The target is the ribosome assembly RNA-binding protein YhbY from Gemmatimonadota, possibly a single domain of it. The site combines a helical surface with neighbouring strand and loop residues.

Target sequence: MTTSPTTGKERAQLRAEANRLTATVHVGHQGADDSAVRSLDDVLRTQELVKVSLSKNAETNPKELARQLAVSTRSEVVQVIGRTATFYRHNPKLKRKDGVRPRV

Starting design, a 67-residue minibinder: SNSRIYTIKEIIRISDKVDEAVIAGNIELIERYLREAERMAPRSENPEEGEEYYEMAKEEYELLLAQ

Co-folded model of the target and the binder:
Amino acid sequence: MTTSPTTGKERAQLRAEANRLTATVHVGHQGADDSAVRSLDDVLRTQELVKVSLSKNAETNPKELARQLAVSTRSEVVQVIGRTATFYRHNPKLKRKDGVRPRV
Amino acid sequence: SNSRIYTIKEIIRISDKVDEAVIAGNIELIERYLREAERMAPRSENPEEGEEYYEMAKEEYELLLAQ
Repeated sequence: MTTSPTTGKERAQLRAEANRLTATVHVGHQGADDSAVRSLDDVLRTQELVKVSLSKNAETNPKELARQLAVSTRSEVVQVIGRTATFYRHNPKLKRKDGVRPRV
Repeated sequence: SNSRIYTIKEIIRISDKVDEAVIAGNIELIERYLREAERMAPRSENPEEGEEYYEMAKEEYELLLAQ
């Protein structure tokens, strides 16, 4: 697994796809606790790009919350807008229609 | 009189145009759309989110220039 930055074209592809996503994971006021990490990790096993809603009652700001979640799930933050964050994690085991292909 | 206020959907649309131009490698279009995004963000219905969209698009452009 690489921690290298995504290229500008790859980020642009991921952002364009993220703008069409709805949030399917909610992170509660406890922030990046074990429950939140497991929830995000579970979805990342079946989808390479996942949008998360972040509780406004959490004390950690959205950018820091996203960083914590990304570290804990070994994923990359694609963007943080308001109280949403989108994460990318490559999974070579996924079927083609389930995976993102940012390098085309 | 009412000033023009951009919706978040309009902000996303200009952000998407930056993304398309970055994917195409068209530097002039990227810079043109980034200037539009920069002007639109403070005049949107949610300036904080508008600025966030602009900053993310600008980062994509900067990453492209760095490669």

Initially, binder helix 1 lies against the target's helical stretch from K9 to N19, while binder helix 3 reaches from target R11 and R15 to Q79, I81 and G82. Each step makes swaps in the reference, the best binder so far. All structures and binding effects here are computed, and nothing has been measured.

## Step 1: positions 23 and 57

Swapping I to Q at position 23 and A to E at position 57 is predicted to be severely damaging. In the reference, I23 rests on target A12 and Q13, and A57 grazes target R15. The variant cannot be placed reliably on the target, so lost nonpolar packing and crowding by glutamate are only possible explanations.

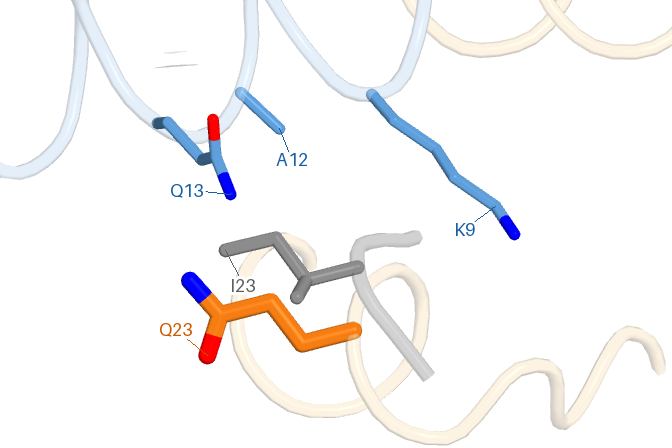
I to Q at position 23, overlaid on the earlier pose, with the old side chain gray, the new one orange and target K9, A12 and Q13 blue. In every panel, a dashed line is a polar contact in that particular model; the text follows the consensus of the predictions, so the two can differ.

## Step 2: position 56

M to Q at position 56 is predicted to be advantageous, and the variant becomes the reference. Methionine lies against target R15 and Q79, whereas glutamine hydrogen-bonds to the backbone of target V80. Pairing an amide with the strand backbone plausibly outweighs the loss of binder S15's hydrogen bond to target R15 and binder E60's contact with target A12.

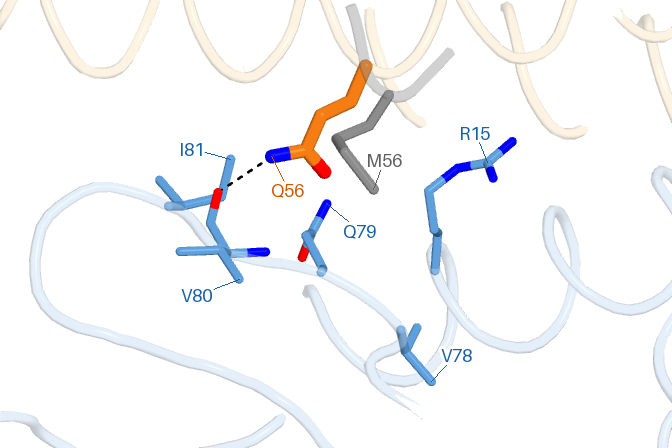
M to Q at position 56, with target R15 and V78 through I81.

## Step 3: positions 19 and 49

Together, D to T at position 19 and E to Y at position 49 are predicted to be strongly damaging. Threonine touches target A12 and A16 but lacks aspartate's salt bridge to R15, while tyrosine keeps the contacts with target I81 and G82. Binder E59 gains a bridge to target R15, but binder E60 loses one to target R11, and binder V22 and I23 leave target A12. Disturbed charge pairing may contribute, though neither swap is isolated.

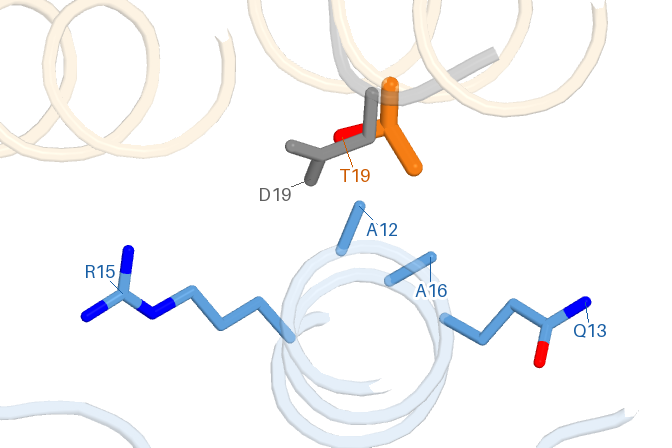
D to T at position 19, with target A12, Q13, R15 and A16.

## Step 4: position 49

The swap of E to I at position 49 is predicted to be advantageous and is carried forward. Glutamate touches target I81 and G82, and isoleucine only I81. The gain probably reflects better-matched chemistry, since a branched hydrocarbon suits a nonpolar partner better than a carboxylate does.

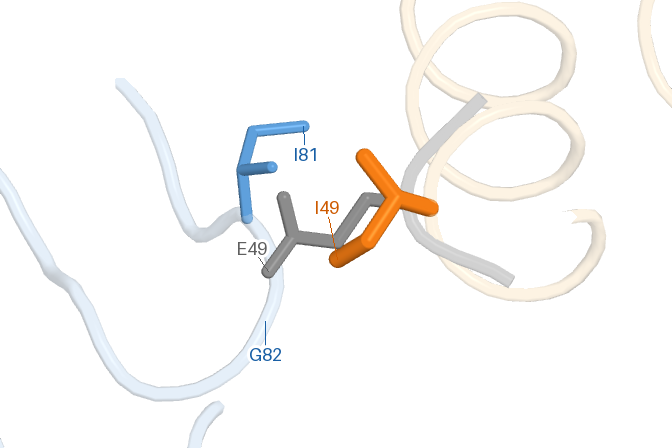
E to I at position 49, beside target I81 and G82.

## Step 5: position 53

Changing Y to Q at position 53 is predicted to be highly damaging. The ring's packing against target I81 gives way to a hydrogen bond with the V80 backbone. Binder I49 also slips from target I81 to G82, although binder I12 now reaches I81, and binder Q56 loses contacts with target R15 and Q79. The new bond apparently cannot replace the aromatic packing.

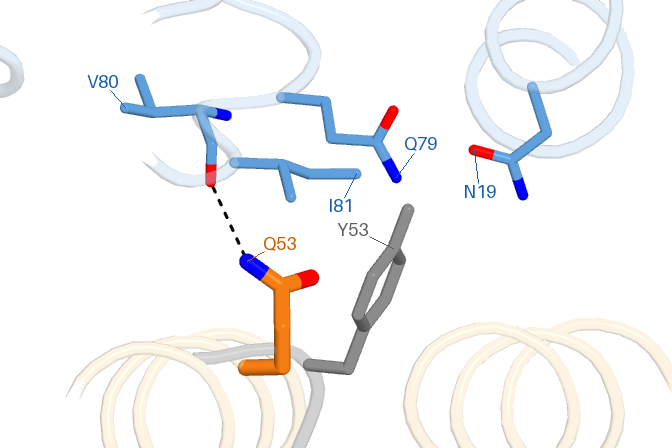
Y to Q at position 53, with target N19, Q79, V80 and I81.

## Step 6: positions 12 and 63

The pairing of I to N at position 12 with L to Q at position 63 is predicted to be severely damaging. Asparagine keeps the contact with target N19 and adds a hydrogen bond, position 63 still only brushes target R11, and binder I23 loses contact with target K9. These small shifts do not explain so large an effect.

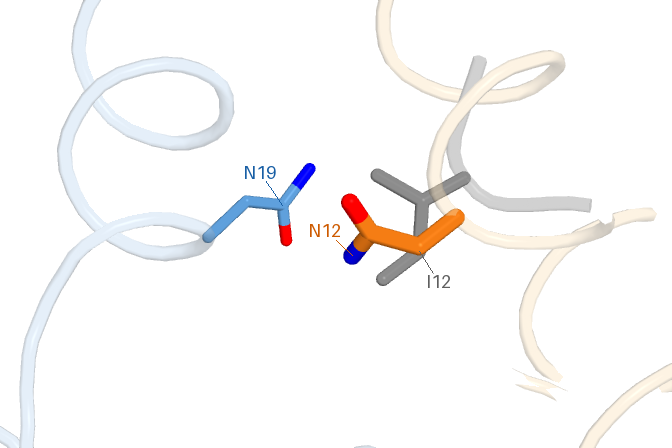
I to N at position 12, beside target N19.

## Step 7: positions 22 and 48

V to I at position 22, together with E to Q at position 48, is predicted to be advantageous, and both swaps enter the reference. Valine touches target G8 and A12, isoleucine only A12, and position 48 has no lasting target contact either way. The contacts do not reveal why the pair helps or which swap matters.

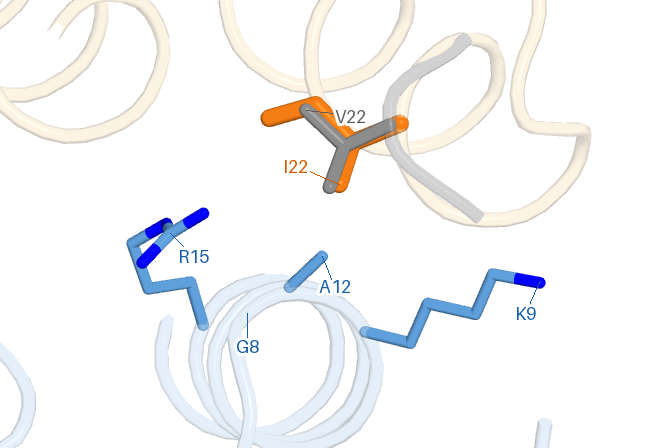
V to I at position 22, with target G8, K9, A12 and R15.

## Step 8: positions 19 and 23

Combining D to E at position 19 with I to P at position 23 is predicted to be strongly damaging. Glutamate preserves the salt bridge to target R15. Proline, however, touches target K9 instead of A12 and Q13, and binder I22 also leaves target A12. Proline lacks the backbone NH used in helical hydrogen bonding, making it the likelier cause, though the longer acid may contribute.

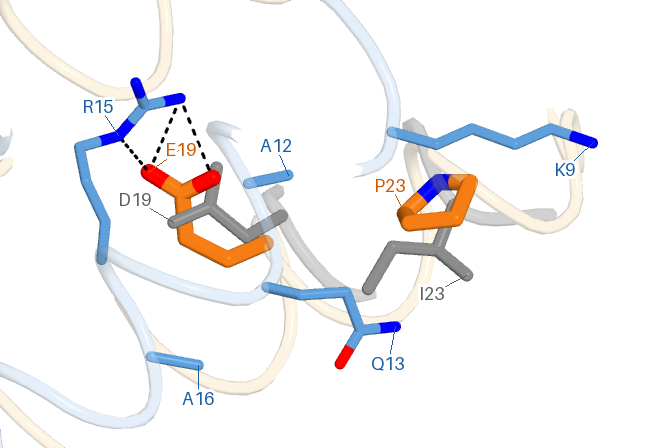
D to E at position 19 and I to P at position 23, with target K9, A12, Q13 and R15.

## Step 9: position 52

E to D at position 52 is predicted to be tolerated, with no clear change, so the reference keeps glutamate. Both acids hydrogen-bond to the backbone of target G82, which may explain their equivalence. Aspartate also touches target I81, and binder Y53 gains packing and a hydrogen bond with target N19, without evident benefit.

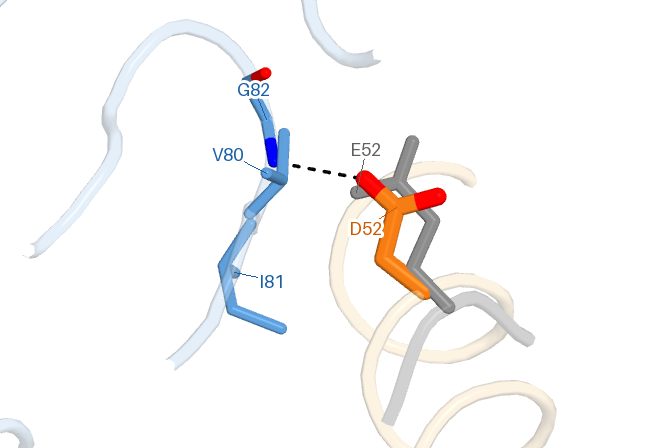
E to D at position 52, with target V80, I81 and G82.

## Step 10: positions 13 and 65

Swapping R to M at position 13 and L to A at position 65 is predicted to be tolerated but neutral, and neither swap is kept. These binder positions make no persistent target contact before or after, consistent with the lack of effect.

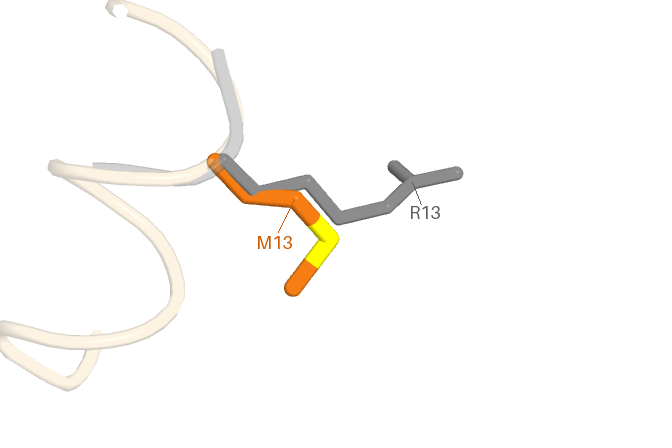
R to M at position 13, with no target residue near enough to draw.

## Step 11: positions 14 and 52

With I to Q at position 14 and E to D at position 52, the change is predicted to be tolerated, roughly matching the reference without replacing it. Position 14 stays out of steady contact, and aspartate holds the bond to target G82 while touching I81. New contacts from binder I22 to target G8 and binder Y53 to target N19 bring no net gain.

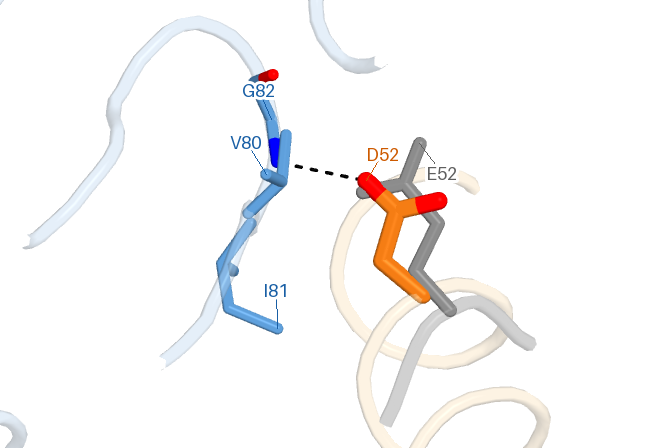
E to D at position 52, near target V80, I81 and G82.

## Step 12: position 3

S to H at position 3 is predicted to be tolerated, making little difference, and serine stays. This binder loop position has no stable contact with the target with either side chain.

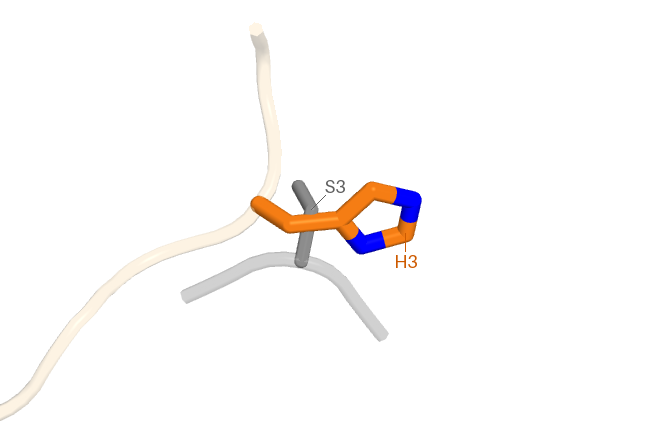
S to H at position 3, with the old binder overlaid on the new pose and no target residue close enough to show.

## Step 13: positions 30 and 52

The swaps I to L at position 30 and E to D at position 52 are predicted to be tolerated, about level with the reference, which stands. Position 30, in binder helix 2, engages the target in neither form. Aspartate again keeps the bond to target G82 and touches I81, while binder Y53 gains a hydrogen bond to target N19.

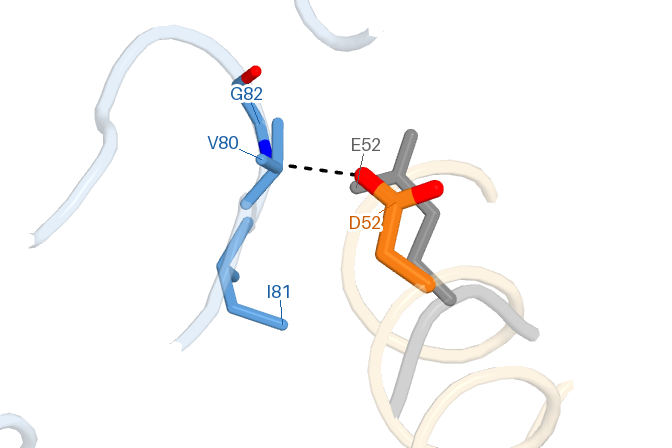
E to D at position 52, alongside target V80, I81 and G82.

## Step 14: positions 53 and 60

Y to N at position 53 plus E to Q at position 60 is predicted to be severely damaging. In the reference, Y53 covers target I81, and E60 forms salt bridges with target R11 and R15. The variant has no dependable bound arrangement. Removing both ring and charge plausibly undermines the strand and helix sides of the interface at once.

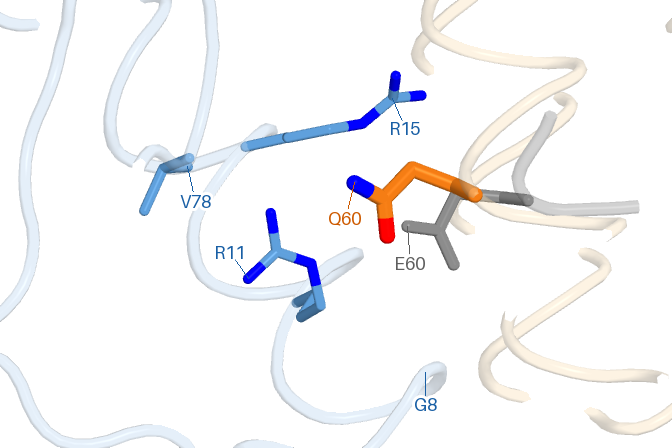
E to Q at position 60, with target G8, R11, R15 and V78.

## Step 15: positions 56 and 60

Swapping Q to E at position 56 and E to Q at position 60 is predicted to be damaging. Position 56 trades its current packing on target R15 for contact with Q79 and a hydrogen bond to the V80 backbone. Binder Q60 still lies against target R11 and R15, but hydrogen bonds to R11 and the G8 backbone replace the salt bridges. Net charge is unchanged, suggesting that the placement of the acid matters.

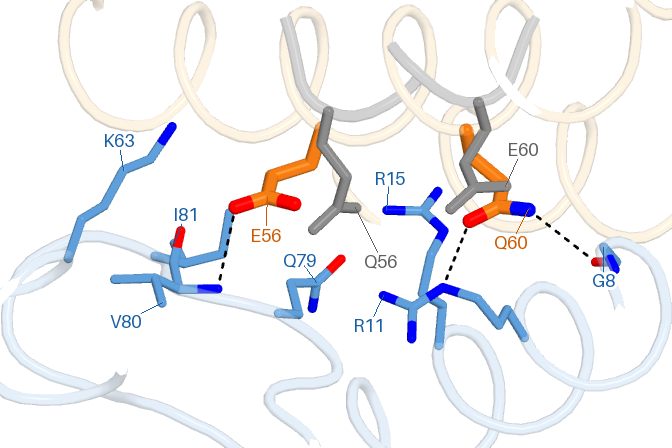
Q to E at position 56 and E to Q at position 60, with target residues including G8, R11, R15, Q79 and V80.

## Step 16: positions 19 and 52

Made together, D to Y at position 19 and E to K at position 52 are predicted to be highly damaging. Tyrosine spreads over target A12, R15 and A16 without the salt bridge, and lysine touches target I81 without the G82 hydrogen bond. Added contacts from binder Q56 to target R15, V80 and I81 do not compensate. Either lost interaction could be responsible, as could a more positive binder facing a basic site.

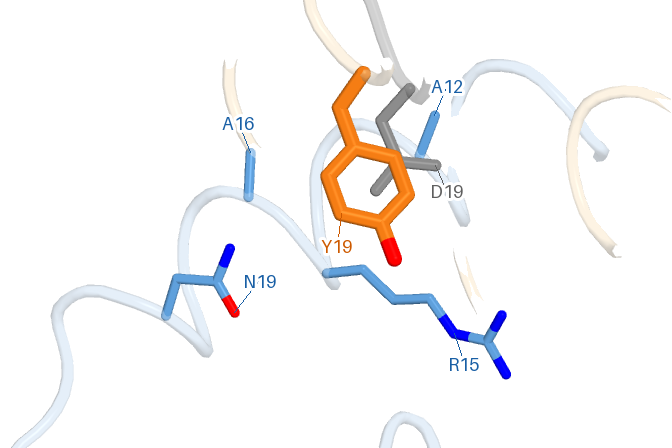
D to Y at position 19, with target A12, R15, A16 and N19.

## Step 17: position 52

On its own, E to L at position 52 is predicted to be severely damaging. Leucine's side chain cannot make glutamate's hydrogen bond to the backbone of target G82, and no reliable complex emerges. Since aspartate keeps that bond and is tolerated, this position appears to need an acceptor, despite the nonpolar target I81 nearby.

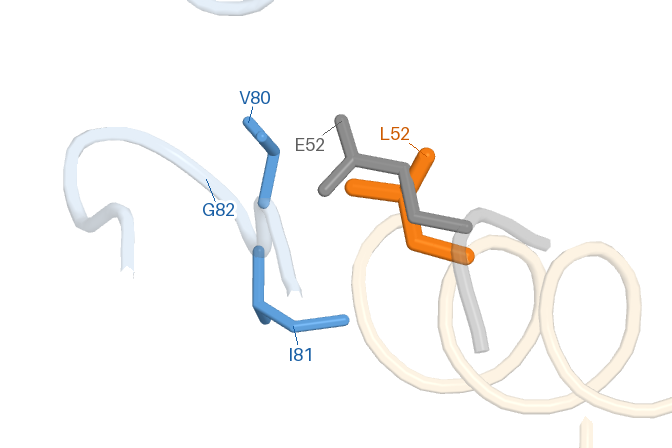
E to L at position 52, with target V80, I81 and G82.

## Step 18: positions 23 and 52

I to Y at position 23 with E to D at position 52 is predicted to be tolerated, with no appreciable change, and is not adopted. Tyrosine leans on target K9 instead of A12 and Q13, perhaps exchanging one packing surface for another. Aspartate retains the bond to target G82, and binder Y53 again bonds to target N19.

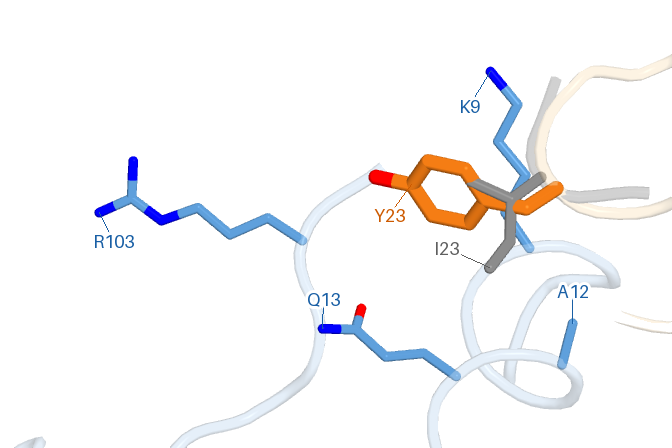
I to Y at position 23, with target K9, A12, Q13 and R103.

## The resulting design

The best design is the reference from step 7, predicted to be far better than the start. It carries V to I at position 22, E to Q at position 48, E to I at position 49 and M to Q at position 56, and its interface is modelled with confidence.

Final sequence: SNSRIYTIKEIIRISDKVDEAIIAGNIELIERYLREAERMAPRSENPQIGEEYYEQAKEEYELLLAQ

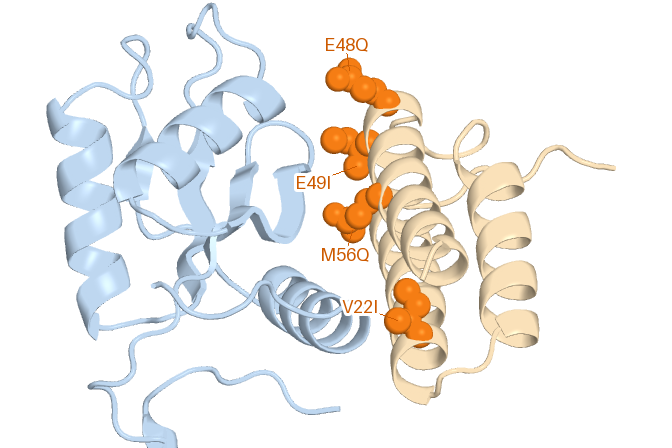
The final complex, with the target pale blue, the binder pale orange and side chains that differ from the start as orange spheres.

## What the target wants from a binder

On the helical side, the predictions favor acids facing basic residues: binder D19 pairs with target R15, binder E60 with target R11 and R15, and binder E59 with target K63. Binder I22 and I23 supply nonpolar cover for target A12, while binder I12 and D16 meet target N19. These preferences are tentative, since none of these positions is swapped alone.

On the strand side, single swaps give firmer evidence. The predictions favor nonpolar isoleucine at binder position 49 and aromatic tyrosine at 53 against target I81, with glutamate or aspartate at 52 to bond to the backbone of target G82. Glutamine is preferred to methionine at 56, although in the final complex it rests on target R15 without the earlier V80 bond.

The predictions argue against a smaller polar residue at binder position 53, a hydrocarbon at 52 and, less certainly, removing the charge at 19 or 60 or placing proline in helix 1. An extra hydrogen bond or contact is not in itself a sign of better predicted binding.